# Engineering an antibody Fv against UPF0382 membrane protein C1782.12c

Target, the eukaryotic UPF0382 membrane protein C1782.12c: MTIWNVAALTGLLSVGLGAYGSHGLQKRVQDPHLLKSWSTACTYLMFHSLATMAVSLHPVYGKSRWTGPLLITGSCLFSGTIYGLCLLPKGHSLRRILGPLTPIGGLVMLTGWATMLV

Starting Fv, numbered sequentially along each chain: VH: QVHLVQSGAEVKEPGSSVTVSCKASGGSFLLLIISWVRQAPGQGLEWMGGIDPLYGLATSAQRFQGRVTFTADESTTTVYMDLSSLRSDDTAVYYCARDLDVYPYYDFKLSFGALDSWGQGTLVTVSS VL: EIVMTQSPATLSLSSGERATLSCRASRSVYTNLAWYQQKPGQAPRLLIYDASERFTGFSARFAGSGSGTEFTLTISSLQSEDSAIYYCQQYYPESPPTFGQGTKVEIK

All structures and binding effects described here come from computation rather than experiment.

## VH Y103F with VL Y30K and N32H

VH Tyr103 in CDR-H3 hydrogen-bonds to target Asp31 and the Leu34 backbone. VL Tyr30 rests against target Pro32, and VL Asn32 grazes Asp31 and Lys90.

Predicted affinity is essentially unchanged, and the parent stays. The pose shifts: VH Phe103 moves to target Arg96, Gly99 and Pro100, while both new VL residues reach His33. New contacts may offset those lost.

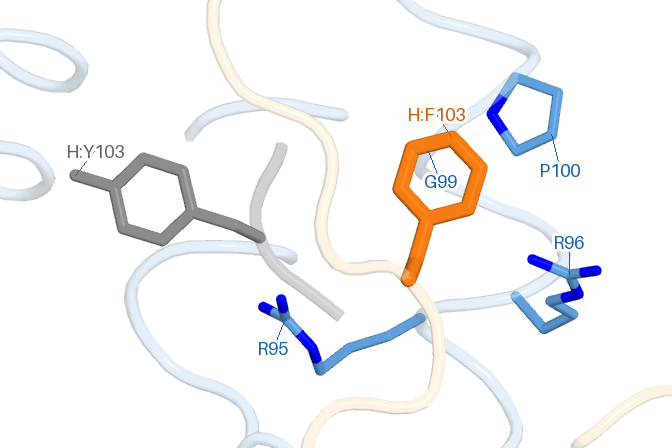
VH Y103F near target Arg96, Gly99 and Pro100, with the old binder overlaid on the new pose (old side chain gray, new orange, target blue). In every panel, a dashed line is a polar contact in that particular model; the discussion ignores those that don't recur across predictions.

## VH P104S with VL N32F and D50I

VH Pro104 touches target Leu34 and Leu85, VL Asn32 is peripheral, and VL Asp50 forms a salt bridge with target Lys90.

The variant is predicted to bind worse and is discarded. It cannot be placed reliably, so losing the salt bridge or the nonpolar contact is only a possible explanation.

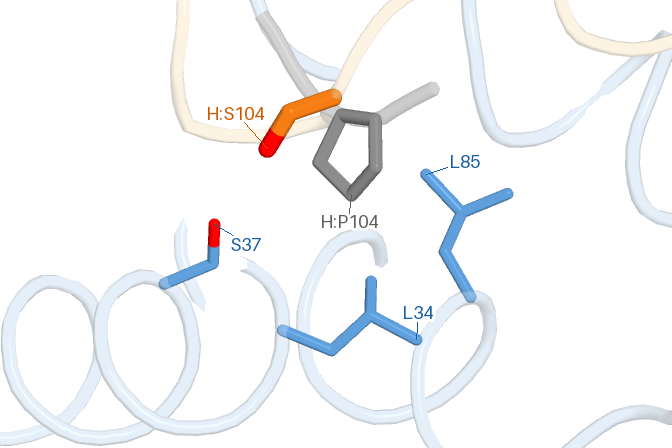
VH P104S overlaid on the parent's pose, beside target Leu34, Ser37 and Leu85.

## VH D52F

VH Asp52 in CDR-H2 makes no lasting contact with the target.

Predicted affinity rises, and this variant becomes the parent. VH Phe52 lies against target Pro100. An aromatic face probably suits the nonpolar proline ring better than a carboxylate, which is costly to strip of water.

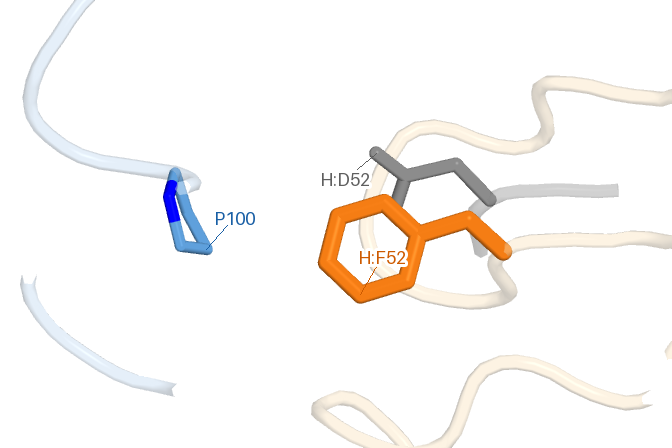
VH D52F beside target Pro100.

## VH F108Y

VH Phe108 in CDR-H3 contacts target Pro103 and Leu107.

Predicted binding is weaker, so phenylalanine stays. The tyrosine keeps Pro103 but loses Leu107, suggesting that its hydroxyl fits poorly on this hydrophobic helix surface.

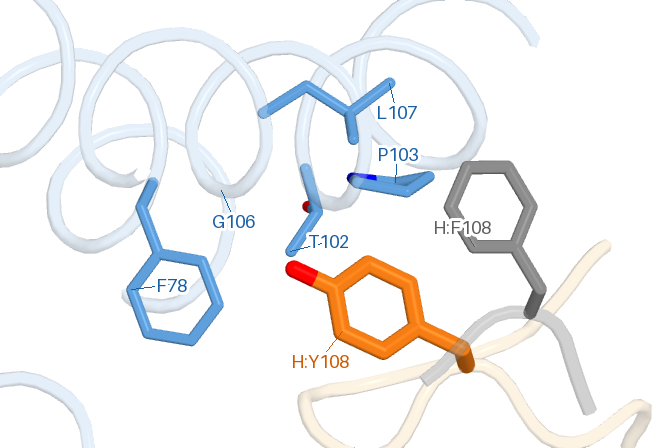
VH F108Y near target Phe78, Pro103 and Leu107.

## VH L54W, Y55A and Y103I

VH Leu54 touches target Pro100. VH Tyr55 hydrogen-bonds to that proline's backbone and reaches Ile104, while VH Tyr103 now engages target His33 and Leu34.

Predicted affinity falls, and the set is dropped. None of the replacements holds a stable contact, and VH Phe108 also leaves its patch. The cost cannot be assigned to one mutation.

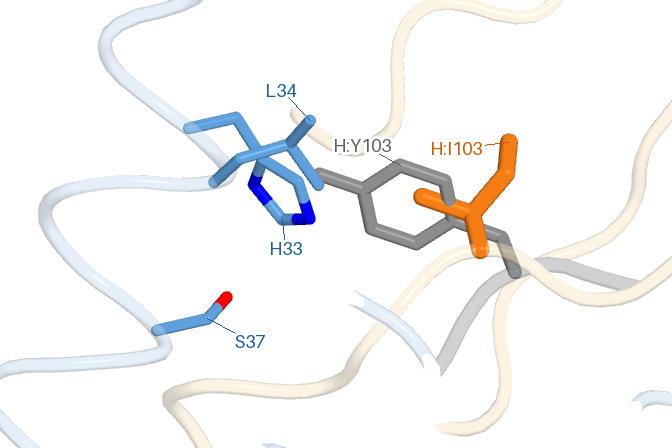
VH Y103I near target His33, Leu34 and Ser37.

## VH D99Q with VL Y92P and P93Y

VH Asp99 hydrogen-bonds through its backbone to target Arg96. In CDR-L3, VL Tyr92 skims target Asp31 and VL Pro93 meets His33.

The variant is predicted to bind about as well as the parent, which is retained. VH Gln99 preserves the backbone bond, which needs no particular side chain. VL Pro92 makes no persistent contact, and VL Tyr93 hydrogen-bonds to target Asp31 without evident net benefit.

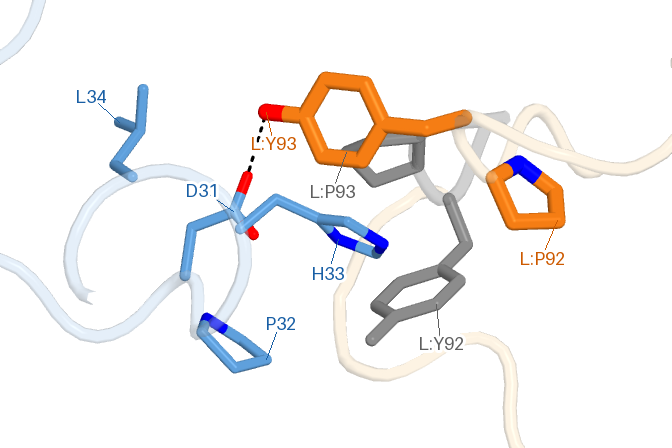
VL Y92P and P93Y beside target Asp31, Pro32 and His33.

## VH F108P

The parent's VH Phe108 covers target Pro103 and Leu107.

This variant is predicted to bind worse and is set aside. The proline holds neither contact, probably because it is too short, and it may also distort the loop.

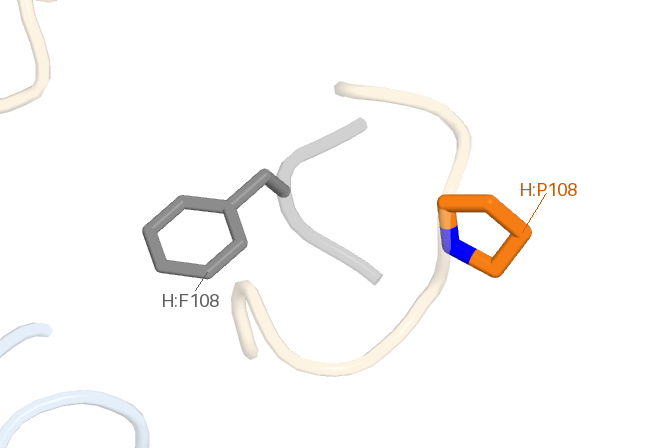
VH F108P, with the old binder overlaid on the new pose and no target residue near enough to draw.

## VH R98Q and D101Y with VL P93S

VH Arg98 sits near the similarly charged target Arg96, VH Asp101 forms a salt bridge with target Arg95, and VL Pro93 touches target His33.

Predicted binding hardly changes, and the parent stands. VH Gln98 still meets Arg96, but VH Tyr101 disengages and VL Ser93 only brushes His33. Relief of repulsion might balance the lost salt bridge, or neither may matter much.

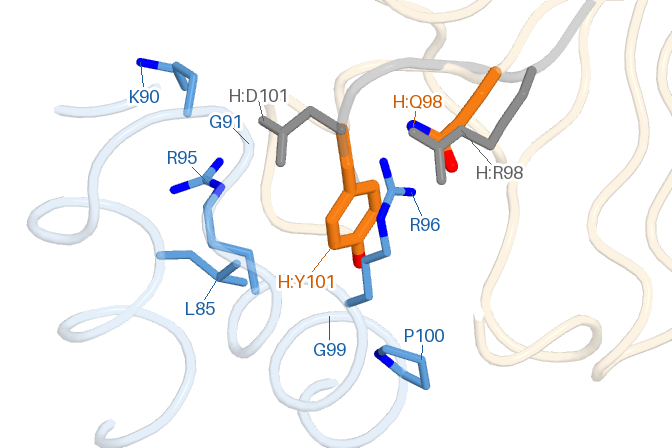
VH R98Q and D101Y near target Lys90, Arg95 and Arg96.

## VH R98Q with VL Y30V and Y92F

VH Arg98 again starts beside target Arg96. VL Tyr30 contacts target Pro32, and VL Tyr92 lies at the edge of Asp31.

Predicted affinity holds level, so nothing is carried forward. VL Val30 keeps Pro32, VL Phe92 gains His33, and VH Gln98 makes only slight contact. Removing the repulsion brings no visible gain, even with the salt-bridging aspartate retained.

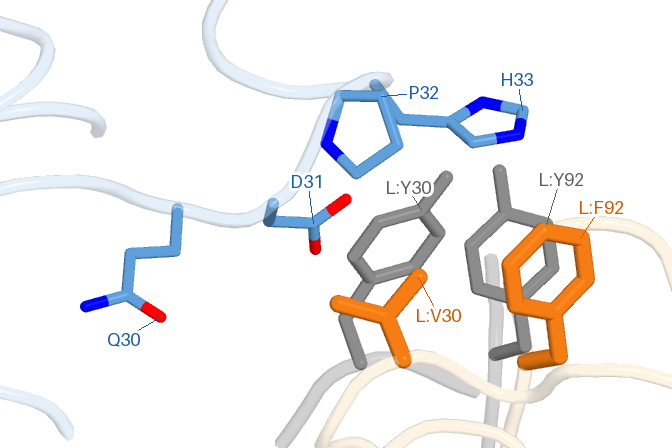
VL Y30V and Y92F near target Asp31, Pro32 and His33.

## VH V102M and P104L with VL Y91F

VH Val102 touches target Arg96 and makes a backbone hydrogen bond to Arg95. VH Pro104 contacts target Leu85, and VL Tyr91 grazes Lys90.

Predicted binding is stronger, making this the new parent. VH Met102 spans target Arg95, Arg96 and Pro100, VH Leu104 reaches Gly99 and Pro103, and VL Phe91 remains marginal. Longer hydrophobic side chains plausibly fill the space along this helix, although their separate contributions are unknown.

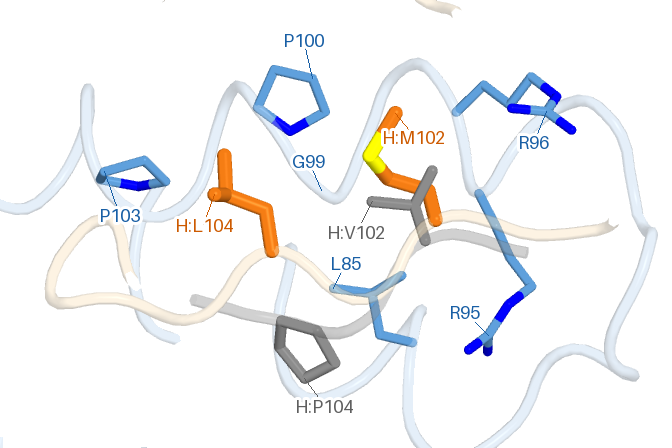
VH V102M and P104L near target Arg95, Arg96, Pro100 and Pro103.

## VH Y105M with VL Y30N and F91D

VH Tyr105 rests on target His33, VL Tyr30 rests on Pro32, and VL Phe91 is just within reach of Lys90.

Predicted affinity rises sharply, and all three mutations are kept. Each new residue touches the target only lightly, so direct contacts do not explain the gain. Removing bulky rings may let neighbors settle: VH Met102 gains a backbone bond to target Arg95, and VH Leu104 meets Leu85. VL Asp91 could also complement the positive charge of Lys90.

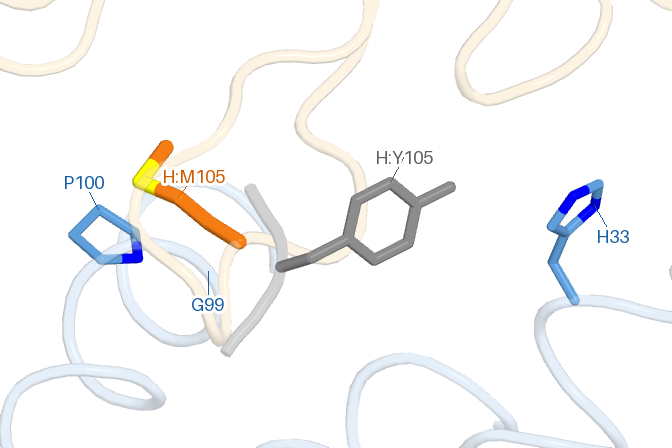
VH Y105M near target His33, Gly99 and Pro100.

## VH Y55V

VH Tyr55 hydrogen-bonds to the backbone of target Pro100 and lies against Pro100 and Ile104.

The variant is predicted to bind much worse, so tyrosine remains. Valine still touches Pro100 but loses the hydrogen bond and Ile104. This isolated mutation suggests that the tyrosine's reach, its hydroxyl or both are important.

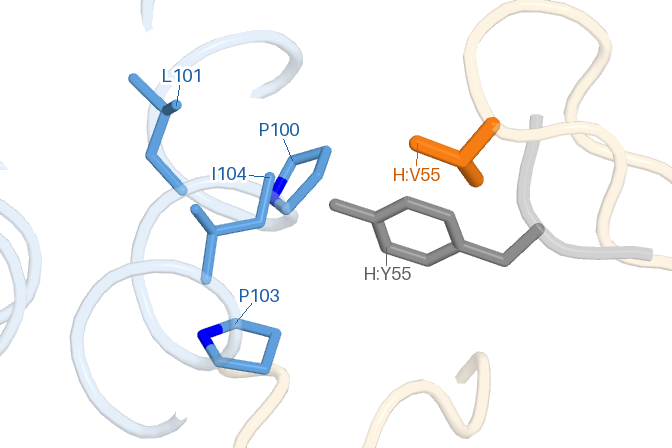
VH Y55V beside target Pro100, Pro103 and Ile104.

## VH D99R and Y103D with VL Y92F

VH Asp99 makes its backbone bond to target Arg96. VH Tyr103 hydrogen-bonds to target Asp31 and touches Leu34, while VL Tyr92 contacts His33.

Predicted affinity falls steeply, and the parent is kept. No dependable pose emerges. Repulsion is plausible, since the parent's pose would put arginine near target Arg96 and aspartate in place of Asp31's partner. VL Y92F, tolerated in an earlier combination, is a less likely cause.

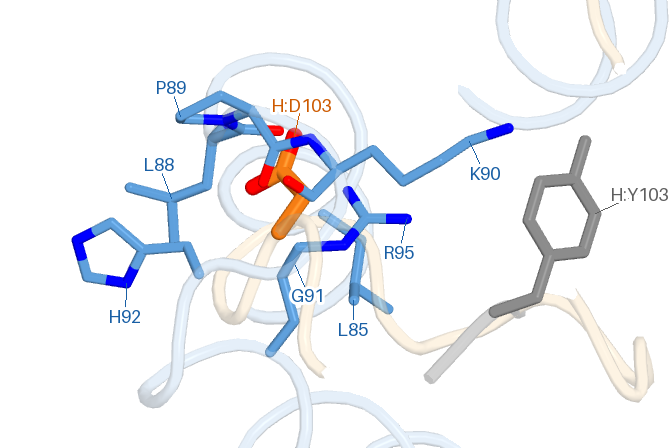
VH Y103D overlaid on the parent's pose, near target Leu85, Lys90 and Arg95.

## VH Y55F and M102I with VL N30Y

VH Tyr55 bonds to the target Pro100 backbone, VH Met102 engages target Arg95, Arg96 and Pro100, and VL Asn30 skims Pro32.

Predicted binding is far weaker, and the variant is abandoned. VH Phe55 keeps target Ile104 but cannot make the hydrogen bond, VH Ile102 loses Arg95, and VL Tyr30 contacts Asp31 and Pro32. Every replacement of VH Tyr55 removes that bond and accompanies weaker predicted binding, though here the other mutations may share responsibility.

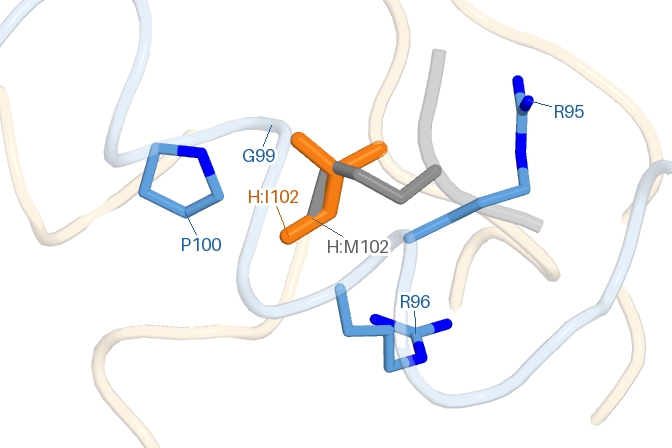
VH M102I beside target Arg95, Arg96, Gly99 and Pro100.

## VL Y92L

VL Tyr92 lies against target His33.

Predicted affinity stays about the same, and the parent is retained. The leucine makes no lasting contact, but VH Tyr103 picks up a hydrogen bond to target His33, perhaps compensating.

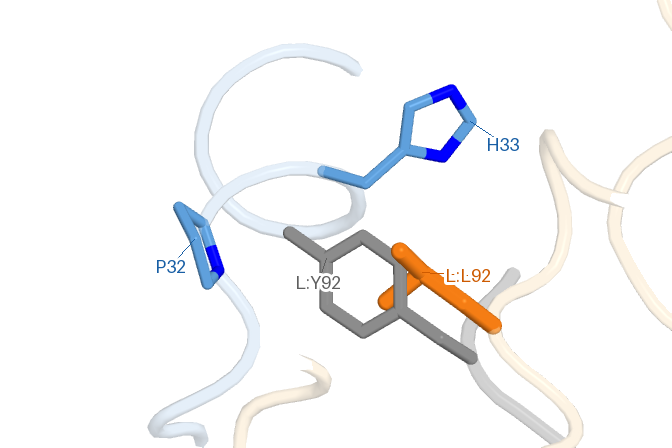
VL Y92L near target Pro32 and His33.

## The final design and what the target favors

The best design carries VH D52F, V102M, P104L and Y105M with VL Y30N and Y91D. It is predicted to bind far better than the starting Fv, with a confidently modelled interface.

Final sequence: VH: QVHLVQSGAEVKEPGSSVTVSCKASGGSFLLLIISWVRQAPGQGLEWMGGIFPLYGLATSAQRFQGRVTFTADESTTTVYMDLSSLRSDDTAVYYCARDLDMYLMYDFKLSFGALDSWGQGTLVTVSS VL: EIVMTQSPATLSLSSGERATLSCRASRSVNTNLAWYQQKPGQAPRLLIYDASERFTGFSARFAGSGSGTEFTLTISSLQSEDSAIYYCQQDYPESPPTFGQGTKVEIK

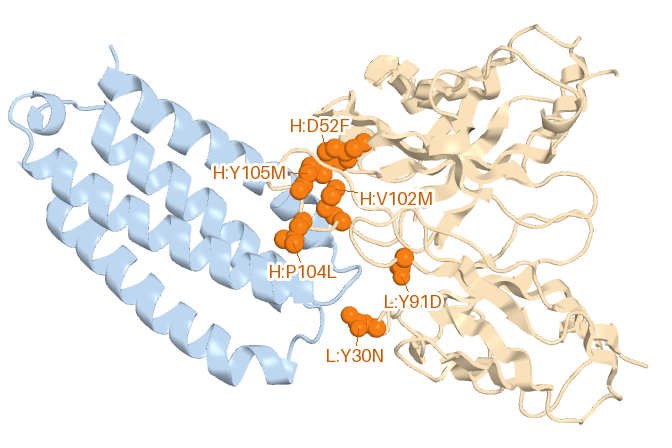
The final complex, with the target pale blue, the binder pale orange and side chains that differ from the start as orange spheres.

The predictions favor aromatic coverage of the target helix from Pro100 to Leu107. Single mutations support phenylalanine at VH 52 against Pro100, tyrosine at VH 55 to reach Ile104 and bond to the Pro100 backbone, and phenylalanine at VH 108 against Pro103 and Leu107.

Evidence from combined mutations favors flexible hydrophobic residues in CDR-H3: VH Met102 along target Arg95, Arg96 and Pro100, and VH Leu104 against Leu34 and Leu85. It also favors methionine at VH 105, asparagine at VL 30 and aspartate at VL 91, as a group, over aromatic rings.

The basic target residues Lys90 and Arg95 pair with VL Asp50 and VH Asp101, although the latter can be replaced in one combination without predicted loss. VH 98 and VL 92 and 93 appear tolerant. The predictions argue against shortening VH Tyr55 and against tyrosine or proline at VH 108. Less certainly, they discourage placing like charges opposite target Arg96 and Asp31 through VH 99 and 103.